Fitting a Minibinder to a Helical Face of Profilin

A binder for this site had to cover leucine, valine and aromatic side chains while accommodating the charged groups among them. Burying hydrocarbon is generally favorable, but burying an unpaired charge is costly. The target was profilin, an actin-binding protein, from a snail of the Caenogastropoda, and the binder had 65 residues.

Target sequence: MEVSEKQSLLSAAPPLSKARSLAVKSTPAAARSTAPAVTWQDYVHVLLMESGNVARAAIHGTKDGQLLGCTEDLCLSQEQVANLVRGFEDCTHLRTEGVQVGSETFTLTRVTDHRIMVGRDACTGGGCVIYRCDSCLIAAVYEDGNHPGGCYTLVTRLGDFLVERGY

Starting binder: GADEVLAQYSDEQIARLYDLFAAEKRRELAAKGFPPDAIEKFRGSPDPLAEAQIYPEPFAAFILQ

Predicted starting complex, target first:
Amino acid sequence: MEVSEKQSLLSAAPPLSKARSLAVKSTPAAARSTAPAVTWQDYVHVLLMESGNVARAAIHGTKDGQLLGCTEDLCLSQEQVANLVRGFEDCTHLRTEGVQVGSETFTLTRVTDHRIMVGRDACTGGGCVIYRCDSCLIAAVYEDGNHPGGCYTLVTRLGDFLVERGY
Amino acid sequence: GADEVLAQYSDEQIARLYDLFAAEKRRELAAKGFPPDAIEKFRGSPDPLAEAQIYPEPFAAFILQ
């Protein structure tokens, strides 16, 4: 399949827009290369945000809640990370207090395989998908107009990759 | 937005366009330095119509270019 086949199927189109980098929030991996290397912020922006199905996202260390990468409008506190991590083993507190993700609180819908947590906000039509890797936690928030299944798939693809890589 | 762009095309056109998009996206990720096992998560599926719902904005941008 080639570029010329695409042109025969479609009208001419403008070039793809480039997303802004949040490299300033990169953690230790960014310090070790003389050429651009893929950072935690690149995983957030390129693999989650550029999809169009994730409104905001963050990745934190599970042990201490350390921020690894995030969009400018989402950062979890250390307490929020700890509460979410505990919720994968025992979700009792999350069922009563809600799933707190930055400034937003969602109703817990389910936890699957001690790895994937889904929350919903019926008032807004939005929700969250949270993936617990062994050493890091992915939190993604979608809004009304996003496809929740798309957000779920993106987060699980990234989480599975990170787990396979030992995170 | 992306819903309006995709609505202009038949299911068959979307499926073929998605195959082209996915191949280009995998090449772009490799050029940015993403590891092959991360890129493999963007493999095409037997159901490209379902896959097109996962990346609506970049897919719509690909169609418009």

All structures and binding changes here were computed by a predictive model, not measured.

Initially, binder Phe34 lay against target Val38, Asp42, Tyr43, Val46 and Leu47. The binder's third helix met target Arg157 and Phe161, and its fourth ran past target Ser51, Asn53 and Leu154. Each variant was made from, and compared with, the best design so far, called the working design.

The first variant combined E28D and I63N, at binder positions with no steady hold on the target. The result was a large predicted loss, with no reliable binding pose. Contacts did not explain it, although aspartate and asparagine both suit helices less well than the residues they replaced.

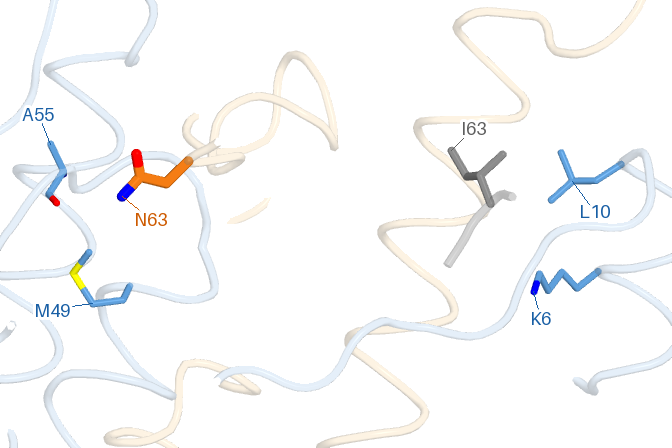
I63N near target Lys6, Leu10, Met49 and Ala55, with the designs superimposed, the old side chain gray, the new one orange and target residues blue. Only one of the repeated predictions is pictured each time, with dashes for its possible hydrogen bonds; the text follows the consensus of the predictions, so the two can differ.

F62W and Q65W put tryptophans near the binder's C terminus, where neither original residue consistently touched the target. This variant came out far behind in the prediction and could not be placed with confidence. The bulky rings may have disturbed the binder's own packing.

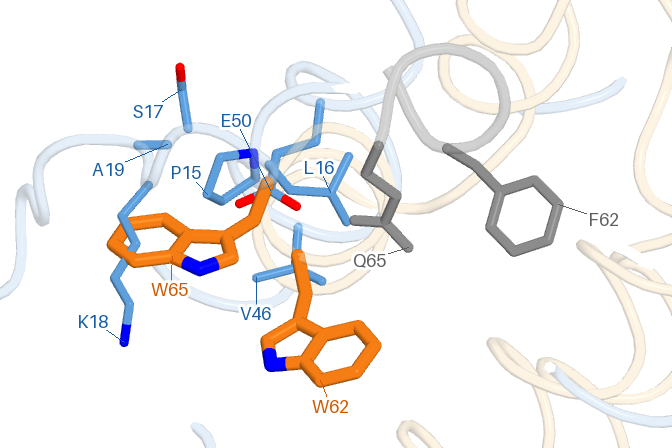
F62W and Q65W near target Leu16, Lys18, Val46 and Glu50, with the designs superimposed.

P56K and E57V changed neighbors in the fourth helix that rested on target Asn53 and Gly52, respectively. A large predicted loss followed. With no dependable pose, neither mutation could be singled out.

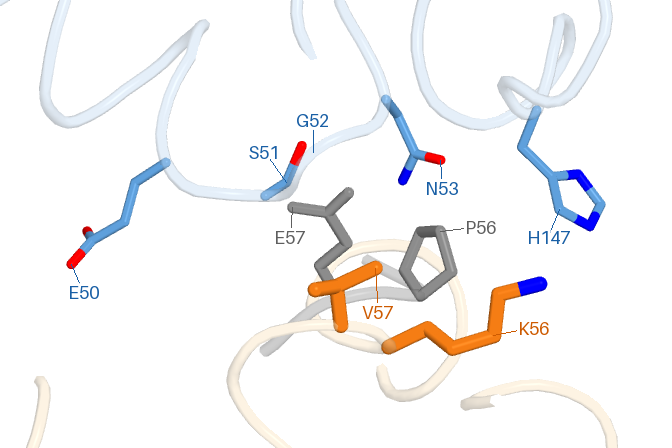
P56K and E57V beside target Ser51, Gly52 and Asn53.

Next came A31E, A38V and E57V. Binder Ala31 had no steady contact, Ala38 touched target Phe161, and Glu57 lay on target Gly52. The variant came out ahead in the prediction and became the working design. Binder Val38 now reached both Leu47 and Phe161 of the target, Val57 grazed target Ser51, and Glu31 stayed clear. The pose shifted, costing contacts that included the salt bridge from binder Lys25 to target Glu50. Valine plausibly filled the hydrophobic gap better than alanine, but its contribution was not isolated.

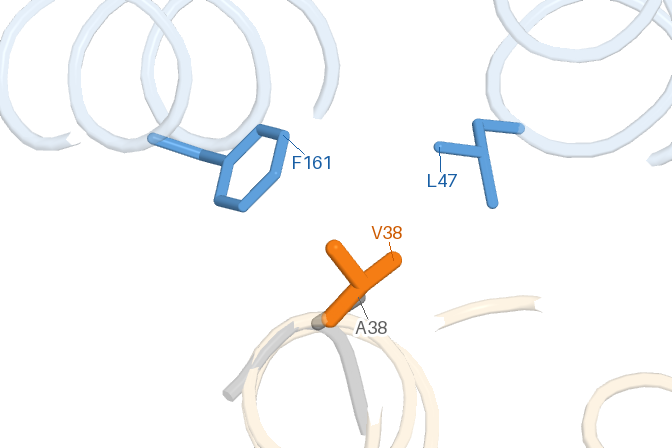
A38V with target Leu47 and Phe161.

F34Y added a hydroxyl to the binder ring lying on the target patch around Tyr43 and Leu47, while K41Q replaced a lysine resting on target Arg157 and Phe161. The predicted loss was large, and no trustworthy pose emerged. A poorly accommodated hydroxyl or the shorter, uncharged glutamine could have been responsible.

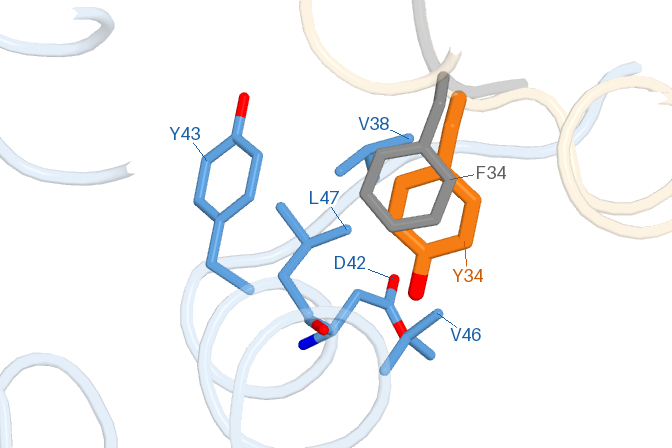
F34Y against target Val38, Asp42, Tyr43, Val46 and Leu47, with the designs superimposed.

K41G removed that same lysine side chain, and V57L enlarged a residue that only brushed target Ser51. Together they came out behind in the prediction. Binder Leu57 gained a backbone hydrogen bond to Ser51 and packed against target Gly52, but Gly41 scarcely reached Arg157. In the shifted pose, binder Phe42 lost target Leu47, Leu154 and Arg157. Glycine may have both removed packing and loosened the third helix.

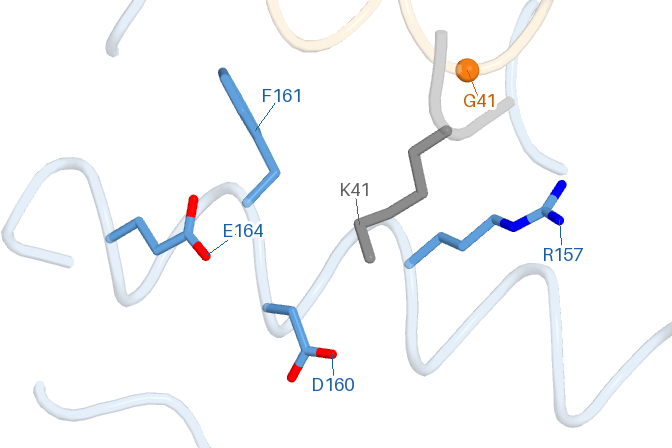
K41G near target Arg157, Asp160, Phe161 and Glu164.

K32A and Q65E altered binder Lys32, then salt-bridged to target Glu50, and Gln65, hydrogen-bonded to the backbone of target Lys6. The prediction put this variant far behind, without a credible pose. Both mutations made the binder more negative, possibly a drawback near Glu50, but their effects could not be separated.

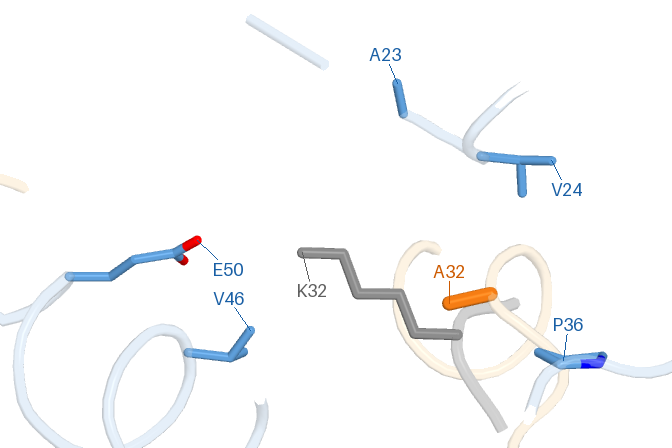
K32A near target Pro36, Val46 and Glu50, with the designs superimposed.

Q8I, K32I and Q53L replaced three polar binder residues with hydrocarbon. Gln8 had no regular partner, Lys32 paired with target Glu50, and Gln53 skimmed target Asn53. The outcome was a large predicted loss. No reliable pose was found, so the cause remained open.

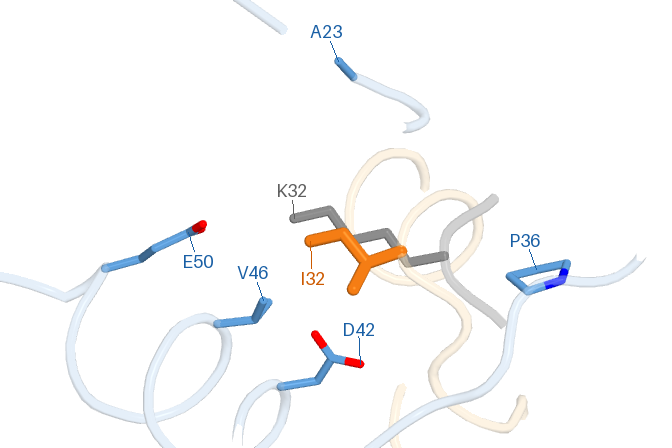
K32I near target Pro36, Asp42, Val46 and Glu50, with the designs superimposed.

Q53E alone put a negative charge on the binder residue skimming target Asn53. It came out behind in the prediction. Glu53 formed a hydrogen bond to the Asn53 backbone and binder Lys25 regained target Glu50, but binder Lys41 slipped off target Arg157. The new polar contacts apparently did not compensate for the change in pose.

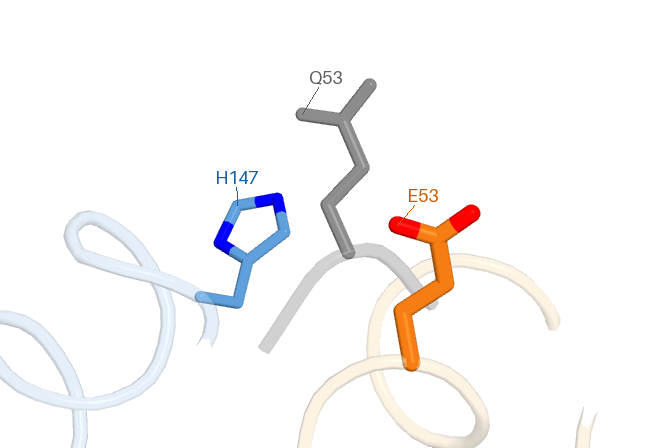
Q53E beside target His147.

Q53E was then paired with P56K, which replaced a proline lightly touching target Ser51 and Asn53. This brought a large predicted gain, and both mutations entered the working design. Binder Glu53 only grazed target Asn53 and His147, and Lys56 had no steady target contact, so the interface offered little explanation. Glutamate and lysine three positions apart can stabilize a helix, which might explain why the pair helped where each had appeared in a losing variant.

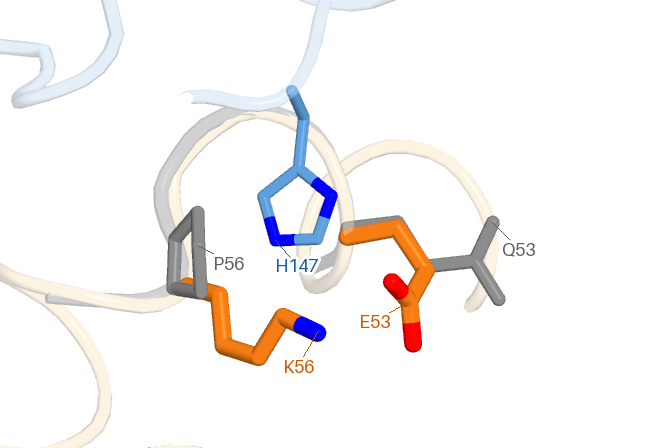
Q53E and P56K near target His147, with the designs superimposed.

P35V, V38P and P58E changed three binder contacts: Pro35 brushed target Tyr43, Phe161 and Arg165, Val38 sat on target Leu47 and Phe161, and Pro58 on target Ser51. The variant fell far behind in the prediction, with no dependable pose. Proline at 38 could have distorted the third helix, though either other mutation might also have mattered.

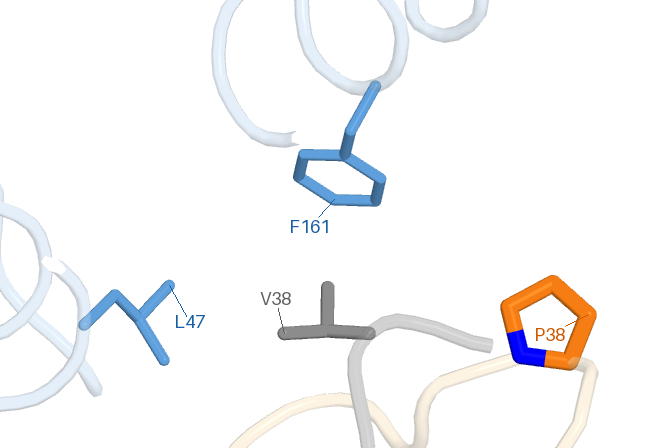
V38P by target Leu47 and Phe161, with the designs superimposed.

The next variant carried K32R, P35V and K41S. Binder Lys32 now only grazed target Pro36, Val38, Val46 and Glu50, Pro35 lightly touched the Phe161 region, and Lys41 lay on target Arg157 and Phe161. The predicted loss was large and the pose uncertain. Shortening Lys41 or freeing the loop at Pro35 were plausible causes.

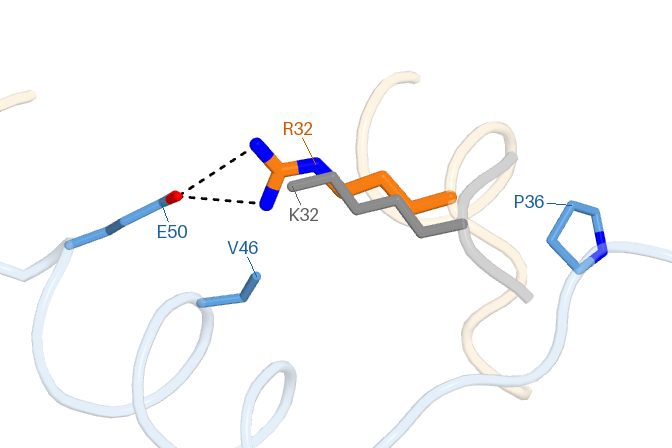
K32R near target Pro36, Val46 and Glu50.

Q8R changed a binder residue with no steady contact, while E53Q restored glutamine at the position brushing target Asn53 and His147. This variant came out far behind in the prediction. The pose moved, Gln53 grazed only Asn53, and Arg8 found no partner. The result fitted cooperation between binder Glu53 and Lys56, although Q8R could have contributed.

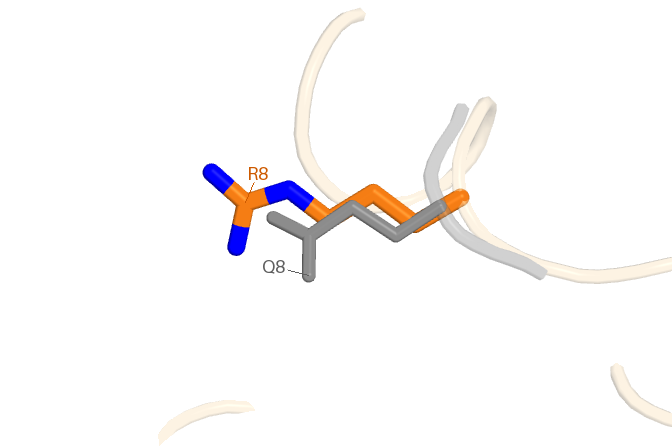
Q8R, with no target residue close enough to be drawn.

R43Y replaced a third-helix arginine that made no lasting target contact. It gave a predicted gain and joined the working design. The tyrosine made no steady contact either, but the binder settled differently: its Lys25 paired with target Glu50, Leu29 met target Leu47, and Pro35 met target Phe161, while Lys41 stopped packing on target Arg157. The benefit was presumably indirect, through the arrangement of the binder's helices.

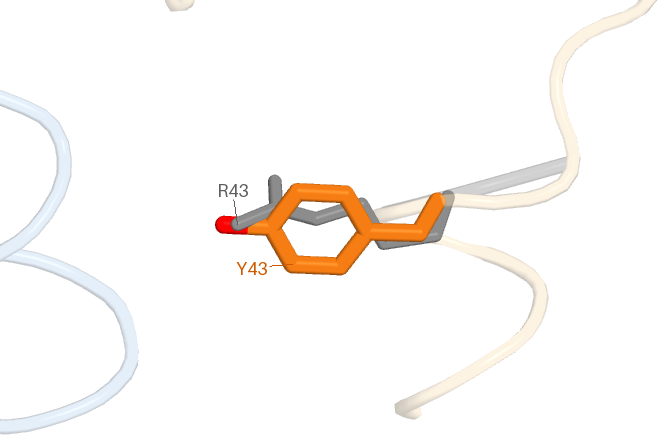
R43Y, with no target residue near enough to appear.

K32Q and A61G changed the binder lysine grazing target Pro36, Val38, Val46 and Glu50, and an alanine without steady contact. The prediction was essentially unchanged, and the working design stood. In a shifted pose, Gln32 kept those light contacts except Glu50, and Gly61 made none, suggesting that charge at 32 was dispensable here.

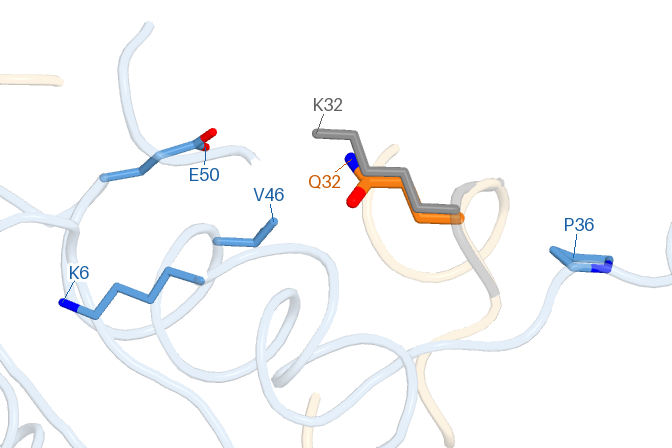
K32Q near target Lys6, Pro36, Val46 and Glu50.

K32L and A61F placed hydrophobic side chains at the same two peripheral binder positions. The variant came out level in the prediction and was not kept. The pose shifted, with Leu32 brushing target Pro36, Val38 and Val46 and Phe61 finding no steady partner. Neither side chain seemed buried enough to help.

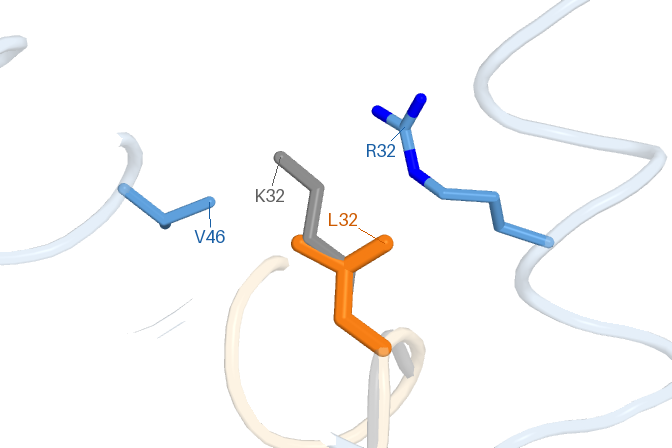
K32L near target Arg32 and Val46, with the designs superimposed.

The best design carried A31E, A38V, R43Y, Q53E, P56K and E57V. It came out far ahead of the start in the prediction, with a confidently modelled interface.

Final binder: GADEVLAQYSDEQIARLYDLFAAEKRRELAEKGFPPDVIEKFYGSPDPLAEAEIYKVPFAAFILQ

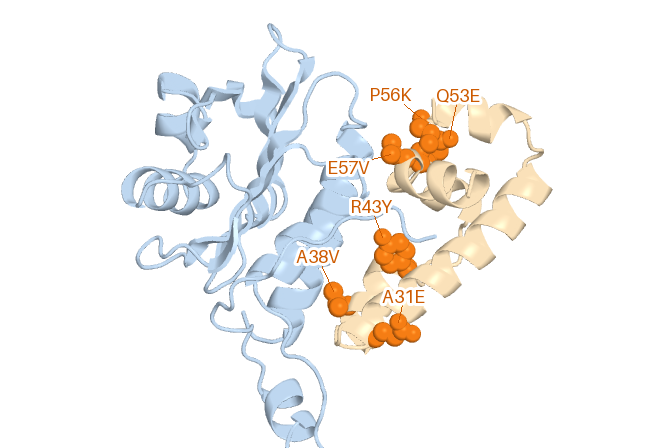
The whole final complex, with the target pale blue, the binder pale orange and side chains differing from the start as orange spheres.

For this target, the predictions favored hydrophobic packing bordered by complementary charges. Binder Phe34 covered the target patch around Tyr43 and Val46, Leu29 met target Leu47, and Phe42 lay on target Leu47, Leu154, Arg157 and Leu158. Small hydrophobic residues, binder Pro35 and Val38, flanked target Phe161, while binder Ile54 and Tyr55 covered target Leu154 and Pro58 rested on target Ser51. Around them, binder Lys25 and Lys41 paired with target Glu50 and Glu164, and binder Asp37 and Glu51 with target Arg165 and Arg157. Many of these positions were never varied, so their roles rested on the modelled structure.

The predictions also favored Glu53 together with Lys56, and tyrosine at binder position 43, despite their scant target contact, and were tolerant at positions 32 and 61 in the finished design. They disfavored variants that replaced binder Phe34, Pro35 or Lys41, put proline at 38, or added tryptophans near the C terminus, although each of those changes was tested only alongside others.